The target is a sulfurtransferase from Gammaproteobacteria.

Target sequence: MTADIAFDAYGFLTDPEAWNEEVAQAIAEKLGLGRLTEDHWNIIGYVREHYLKTGAIHPPEEICHRFHLDKRCIWQLFKGPLELWKVAGLPYPGAEAYTYMADMEPPA

Starting nanobody, numbered sequentially along the chain: QVQLVESGGALVQPGGSLRLSCAASGFTDDVSWMRWYRQAPGKEREWVAGMFRSGRSGSYEDSVKGRFTISRDDARNTVYLQMNSLKPEDTAVYYCNVFQGQNYWGQGTQVTVSS

Predicted complex (target, then binder):
């Protein structure tokens, strides 16, 4: 493993190009998620693809619907949108997006 | 239509080397995430190596680390797996996987490591 992995004060990866599946699994273990499953990887891949390509931040329910999962899947699989963002190795999203993710409640 | 075509599987002796290729076609954009999986007889398919387009380096399952190297030719949407120091335990059908909005799978290429 190289020593080029750095996190900011909020725990976000500072360089998304340093991310890979080994880094993601290490972050997941630190967050208490255990071993990432195929459902986790599909969601991680989707979020990374869209954010890094366009800057898009998709609502959790849209992501869950796309993968035919329960509407609460982000909380079920990742404990929440903020944790998903961290595991996906995406940089600090800015104060507004951070607060939105941190305060978001799972759908009923 | 999207196609993934693996090639390079062969019968090789222990300690030998093989290079697998997977050519992706039919995608409208450059593919973002290319991976190799393998499935040995009687076992579940397992992840071997992966590489994001935006990533500087590949990632590897522990048992192949140091022996296998994943690389990409983004101009051709092709991913490679250089396999060195092959062991009988590496015997499997190797599958290419592309994630581009969803998962796409190739048909597989057989690698057999036997004396």
């Amino acid at each position: 493993m190289t020593a080029d992995i750095a996190f900011d004060a909020y725990g976000f990866l500072t360089d998304p190009e340093a991310w890979n599946e080994e880094v993601a699994q290490a972050i997941a273990e630190k967050l208490g998620l255990g071993r990432l499953t195929e459902d986790h990887w599909n969601i991680i891949g989707y979020v990374r693809e869209h954010y890094l390509k366009t800057g898009a931040i998709h609502p959790p329910e849209e992501i869950c619907h796309r993968f035919h999962l329960d509407k609460r899947c982000i909380w079920q699989l990742f404990k929440g949108p903020l944790e998903l963002w961290k595991v996906a190795g995406l940089p600090y999203p800015g104060a507004e997006a951070y607060t939105y993710m941190a305060d978001m409640e799972p759908p009923a | 239509q999207v196609q993934l075509v693996e090639s390079g599987g062969a019968l090789v002796q222990p300690g030998g080397s093989l290079r697998l290729s997977c050519a992706a076609s039919g995608f409208t954009d450059d593919v973002s995430w290319m991976r190799w999986y393998r499935q040995a007889p009687g076992k579940e398919r397992e992840w071997v190596a992966g590489m994001f387009r935006s990533g500087r380096s590949g990632s590897y399952e522990d048992s192949v680390k140091g022996r296998f190297t994943i690389s990409r030719d983004d101009a051709r949407n092709t991913v490679y797996l250089q396999m060195n120091s092959l062991k009988p335990e590496d015997t499997a059908v190797y599958y290419c996987n592309v994630f581009q909005g969803q998962n796409y799978w190739g048909q597989g290429t057989q690698v057999t490591v036997s004396s």

All structures and binding effects described here are predicted by computation rather than measured.

In trial 1, S54D+R56S+Q102E is predicted to weaken binding, and the starting nanobody remains the working design. Arg56 in CDR2 forms salt bridges with target Asp4, Asp15 and Glu17, whereas Ser54 only grazes the target and Gln102 in CDR3 has no stable contact. The variant cannot be placed reliably, but removing a positive charge and adding a negative one beside this acidic patch is plausibly unfavorable.

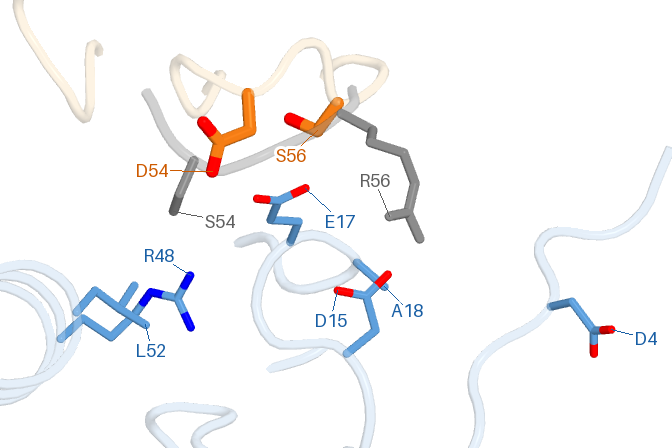
R56S and S54D near target Asp4, Asp15 and Glu17, with old side chains gray, new ones orange and target residues blue. Dashes in these pictures mark polar contacts in a single prediction; the text goes by what most predictions agree on, which may be fewer bonds.

Trial 2, S57V+S59Y+G101Q, is also predicted to weaken binding. In the working design, Ser57 brushes target Asn20, Ser59 hydrogen-bonds to target Glu21, and the backbone of Gly101 in CDR3 bonds to target Glu49 and Arg66. Larger side chains may crowd these sites, though no dependable structure shows this.

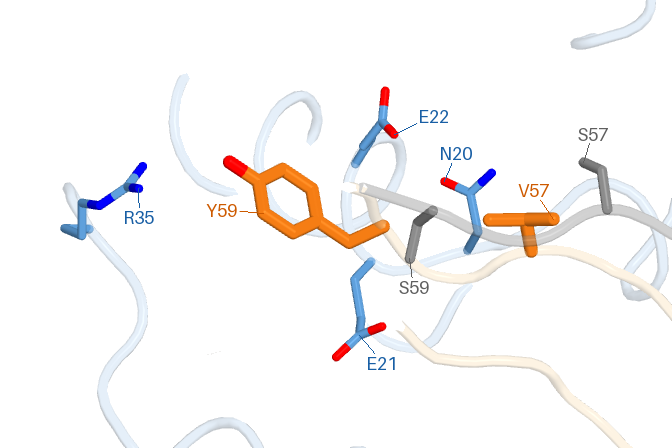
S59Y and S57V overlaid on the earlier pose, near target Asn20, Glu21 and Glu22.

The swaps of trial 3, F52V+R56K, are predicted to strengthen binding and enter the working design. In CDR2, Val52 keeps the packing against target Trp19 and trades target Arg48 for Glu17. Lys56 retains only the salt bridge to target Asp15, but binder Arg53 now pairs with target Glu17, and binder Trp33 reaches target Trp19. The smaller side chains may let their neighbors settle closer, although neither swap can be credited alone.

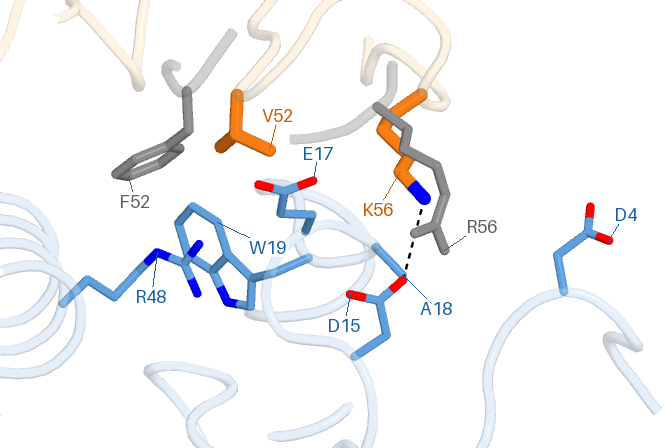
R56K and F52V with target Asp15, Glu17, Trp19 and Arg48.

Trial 4 makes the single swap G50I, which is predicted to weaken binding greatly. Gly50 in CDR2 lies just within reach of target Glu21. The variant has no reliable binding mode, suggesting that a branched hydrophobic side chain does not fit beside this carboxylate.

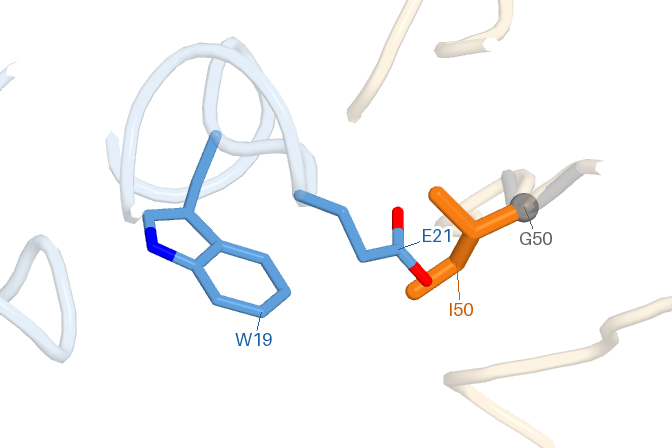
G50I overlaid on the earlier pose, beside target Trp19 and Glu21.

For V52H+S59Y in trial 5, the prediction is much weaker binding. Binder Val52 rests against target Glu17 and Trp19, while binder Ser59 hydrogen-bonds to both the backbone and side chain of target Glu21. The new contacts are uncertain. Tyr59 now appears in two unfavorable variants, hinting at limited room, although other swaps accompany it in both.

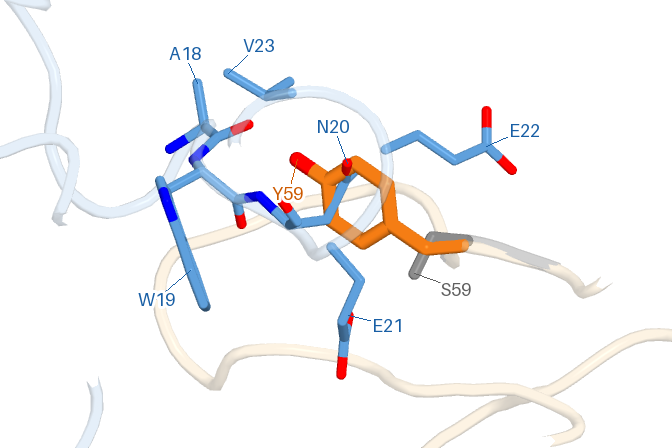
S59Y superimposed on the earlier pose, along target Ala18 to Val23.

In trial 6, S59G is predicted to strengthen binding greatly and is carried forward. Glycine gives up the serine's hydrogen bonds and only skims target Asn20, Glu21 and Glu22. Elsewhere in CDR2, Ser57 gains a hydrogen bond to target Asn20. Target Glu17 loses its contacts with Arg53 and its packing with Lys56, but gains packing with Ser54 and a backbone hydrogen bond with Lys56. Removing the side chain probably lets the loop lie more comfortably along the target.

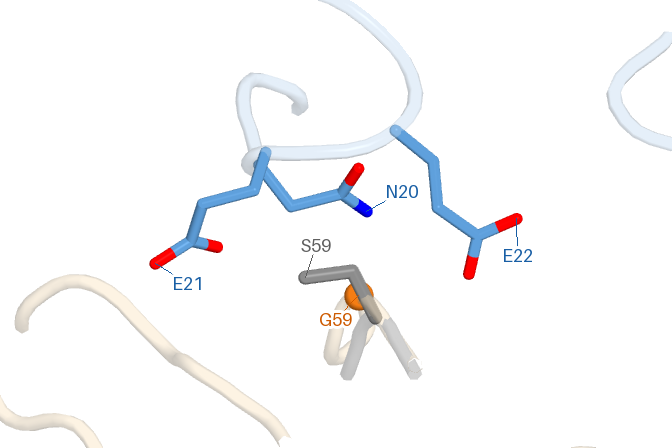
S59G with target Asn20, Glu21 and Glu22.

Trial 7 combines G59A+Q100R and is predicted to weaken binding sharply. Binder Gly59 sits close to target Asn20 through Glu22, and Gln100 in CDR3 lightly contacts target Glu49 and Lys53. With no trustworthy structure for the variant, crowding by the methyl group and repulsion between arginine and the target lysine both remain possible.

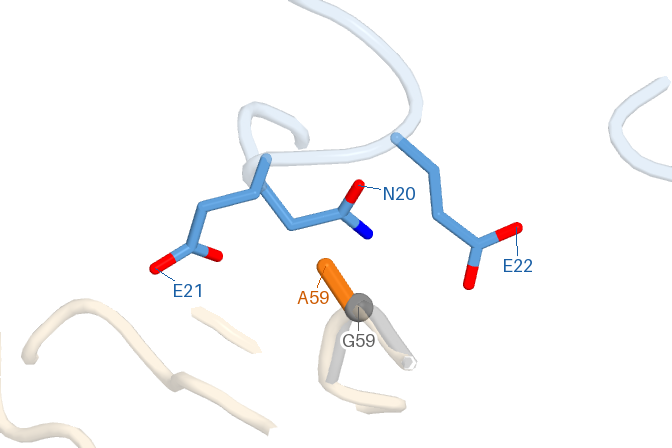
G59A overlaid on the earlier pose, near target Asn20, Glu21 and Glu22.

G50Q+S54N, in trial 8, is likewise predicted to weaken binding greatly. Beforehand, binder Gly50 grazes target Glu21 and binder Ser54 lies against target Glu17; afterward, the nanobody cannot be positioned with confidence. Taken with G50I, this suggests that position 50 lacks space for polar and nonpolar side chains alike, though S54N may contribute.

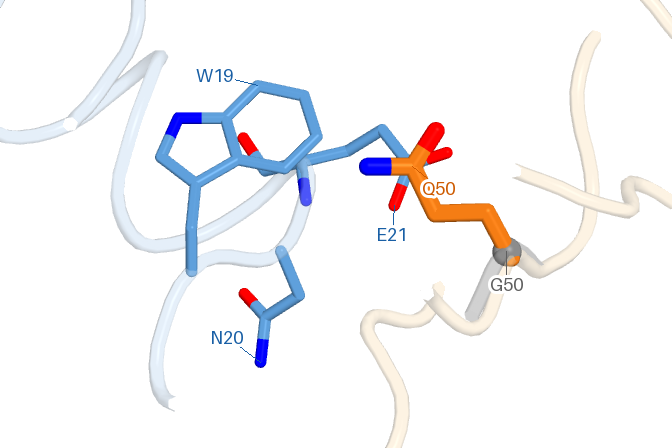
G50Q superimposed on the earlier pose, beside target Trp19, Asn20 and Glu21.

In trial 9, V31L+S54E is predicted to strengthen binding, and both swaps join the working design. Position 31 in CDR1 has no persistent target contact before or after, and Glu54 loses the serine's contact with target Glu17. Binder Val52 and Arg53 re-engage that glutamate, the latter through a salt bridge, while the hydrogen bonds gained in trial 6 disappear. These mixed changes do not clearly explain the gain.

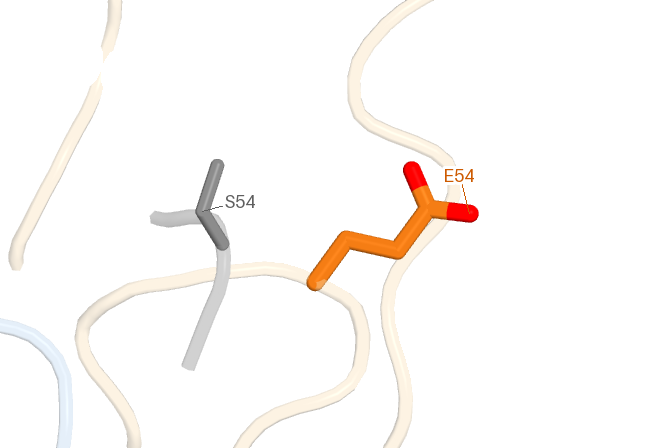
S54E, with the previous binder overlaid on the new pose and no target residue near enough to draw.

Trial 10, M34V+Q102E, is predicted to weaken binding substantially. Neither methionine nor valine at CDR1 position 34 steadily contacts the target. Glu102 makes a new, glancing contact with target Arg66, and the backbone of binder Gly58 loses its hydrogen bond to target Asn20. Residue 34 usually points into the nanobody core, so valine might alter the support beneath the loops.

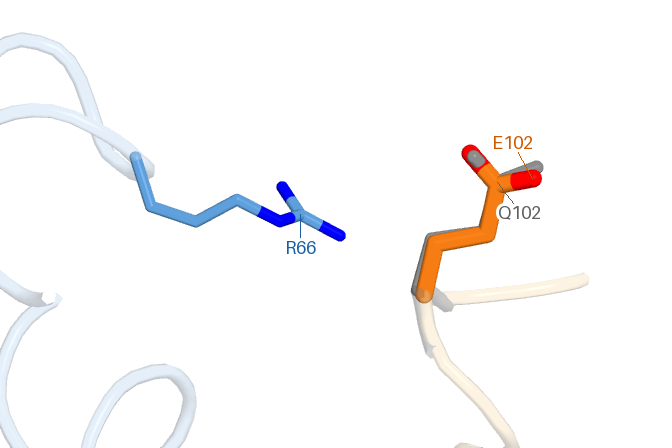
Q102E beside target Arg66.

Much weaker binding is predicted for G50D+R53S+K56F in trial 11. These swaps remove the CDR2 side chains that form salt bridges with target Glu17 and Asp15, and put a carboxylate at binder position 50, near target Glu21. No reliable complex emerges, but each change plausibly worsens the charge match to this acidic surface.

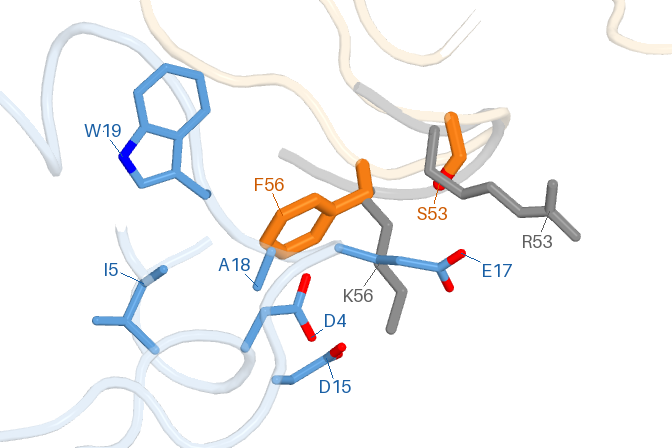
K56F and R53S overlaid on the earlier pose, near target Asp4, Asp15 and Glu17.

In trial 12, R35G+G59I is predicted to weaken binding greatly. Arg35 in CDR1 packs against target Glu21, a contact that glycine has no side chain to supply. Isoleucine adds bulk where binder Gly59 skims target Asn20 and Glu22. Either could be responsible, since the variant's placement is unresolved.

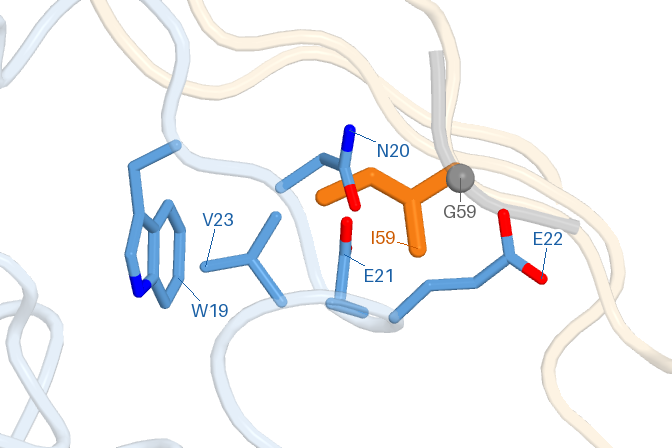
G59I superimposed on the earlier pose, along target Trp19 to Val23.

Trial 13 restores two starting residues with V52F+G59S and is predicted to weaken binding severely. Both swaps enlarge CDR2 side chains, one facing target Glu17 and Trp19, the other target Asn20 and Glu22. Although the new contacts cannot be assigned, the result agrees with the preference for smaller residues suggested by trials 3 and 6.

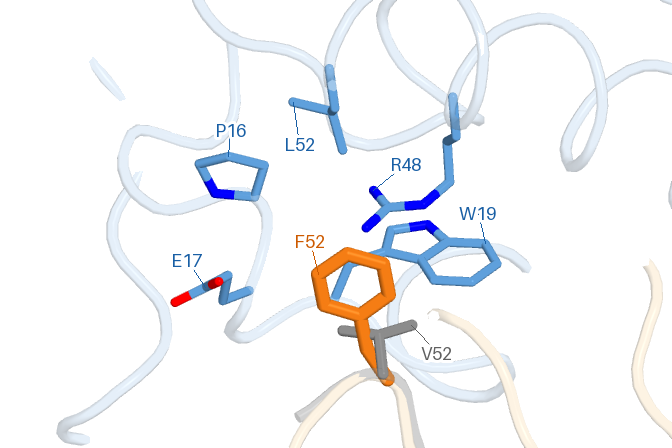
V52F overlaid on the earlier pose, near target Glu17, Trp19 and Arg48.

D30I+R53A+Q102E, in trial 14, is predicted to strengthen binding, and this variant becomes the working design. Ala53 still packs against target Glu17 without the arginine's salt bridge, so that bridge appears dispensable. Position 30 in CDR1 remains without a stable target contact, and Glu102 again brushes target Arg66. The contacts offer no clear cause for the gain, but the presence of Q102E here makes M34V the likelier liability in trial 10.

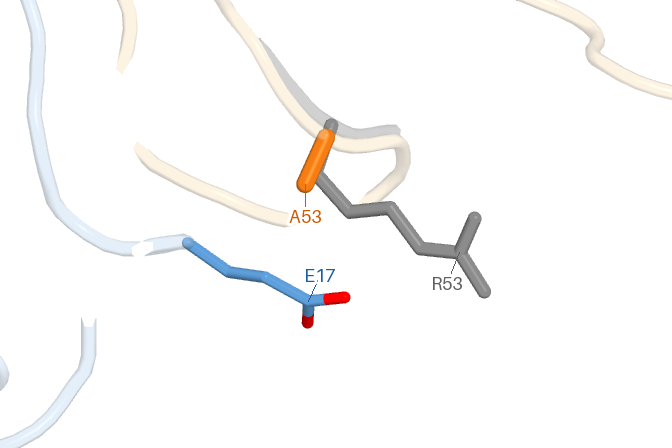
R53A beside target Glu17.

In trial 15, G58I is predicted to weaken binding greatly, even though this CDR2 position keeps its backbone hydrogen bond to target Asn20. Neighboring Ser57 loses its own backbone bond to Asn20 and engages target Ala18 instead. Target Glu17 loses packing with binder Val52 and gains a salt bridge with binder Lys56. Glycine may permit a loop shape that isoleucine distorts, at a cost the new contacts do not repay.

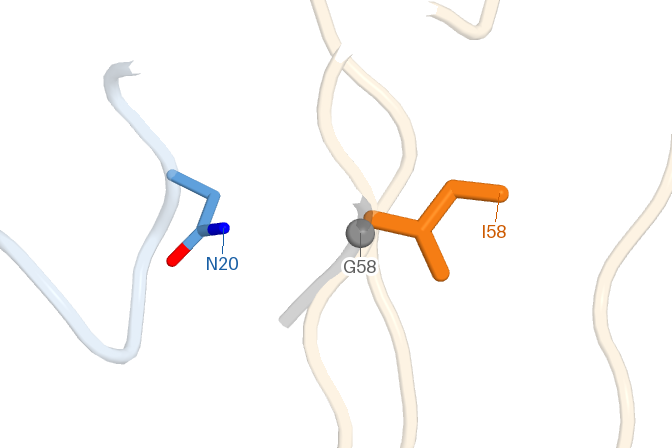
G58I beside target Asn20.

Trial 16 introduces R35K, with a large predicted weakening of binding. Binder Arg35 rests against target Glu21, whereas the lysine variant yields no dependable complex. Because the charge is unchanged, arginine's reach or its flat guanidinium group probably matters here.

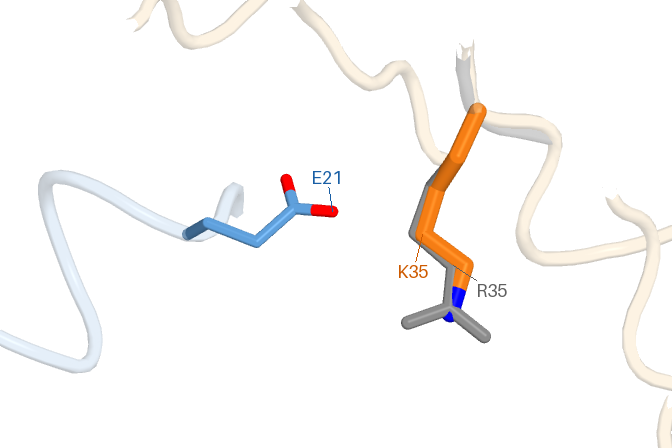
R35K superimposed on the earlier pose, beside target Glu21.

In trial 17, G59A alone is predicted to weaken binding. Alanine packs against target Asn20, Glu21 and Glu22, a stretch that glycine only skims, but binder Gly58 loses its backbone hydrogen bond to Asn20. Even a methyl group seems enough to disturb the backbone's fit, despite the added contact.

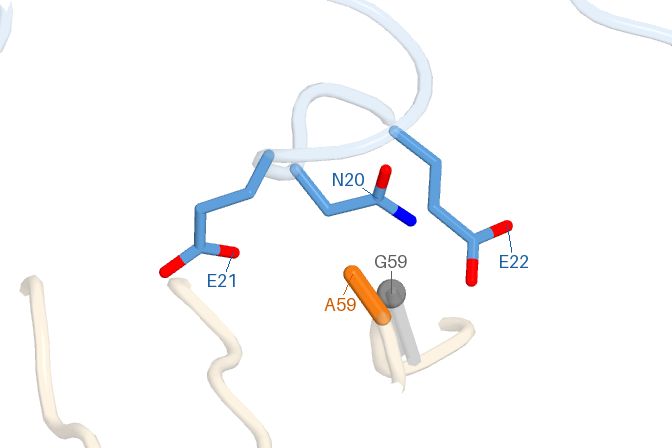
G59A with target Asn20, Glu21 and Glu22.

The best design overall is the working design from trial 14, which carries D30I+V31L+F52V+R53A+S54E+R56K+S59G+Q102E. It is predicted to bind much more strongly than the starting nanobody, and its interface is modelled with confidence.

Final sequence: QVQLVESGGALVQPGGSLRLSCAASGFTDILSWMRWYRQAPGKEREWVAGMVAEGKSGGYEDSVKGRFTISRDDARNTVYLQMNSLKPEDTAVYYCNVFQGENYWGQGTQVTVSS

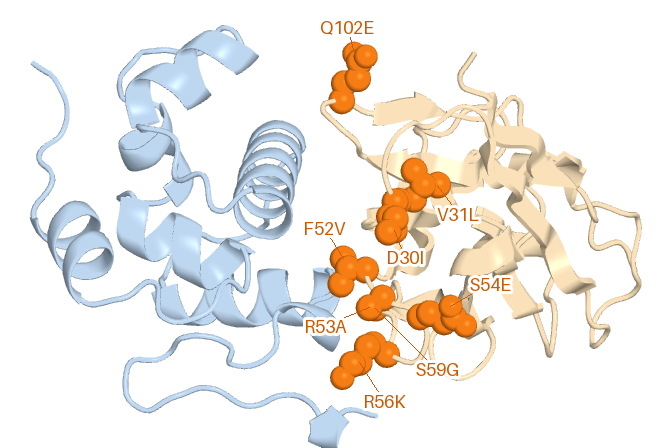
The final complex, with the target pale blue, the binder pale orange and side chains that differ from the start as orange spheres.

The predictions favor a binder whose CDR2 lies close along target Asp15 to Glu22. Glycine is preferred at binder positions 50, 58 and 59, with the backbones of residues 57 and 58 bonding to target Asn20. A compact valine at 52, against target Trp19, is favored together with lysine at 56, paired with target Asp15. Arginine is preferred to lysine at 35, where it joins binder Trp33 and Trp47 around target Glu21.

Other contacts persist without being tested individually. Binder Asp29 and Lys65 form salt bridges with target Lys53 and Glu22, respectively. In CDR3, aromatic Phe99 covers target Gly45 and Tyr46, the Gly101 backbone bonds to target Glu49 and Arg66, and Asn103 bonds to target Asn42. The predictions argue most clearly against added bulk at binder positions 50, 58 and 59 and against replacing Arg35. On the weaker evidence of combined swaps, they also disfavor removing the positive charge at 56 or changing Met34 to valine.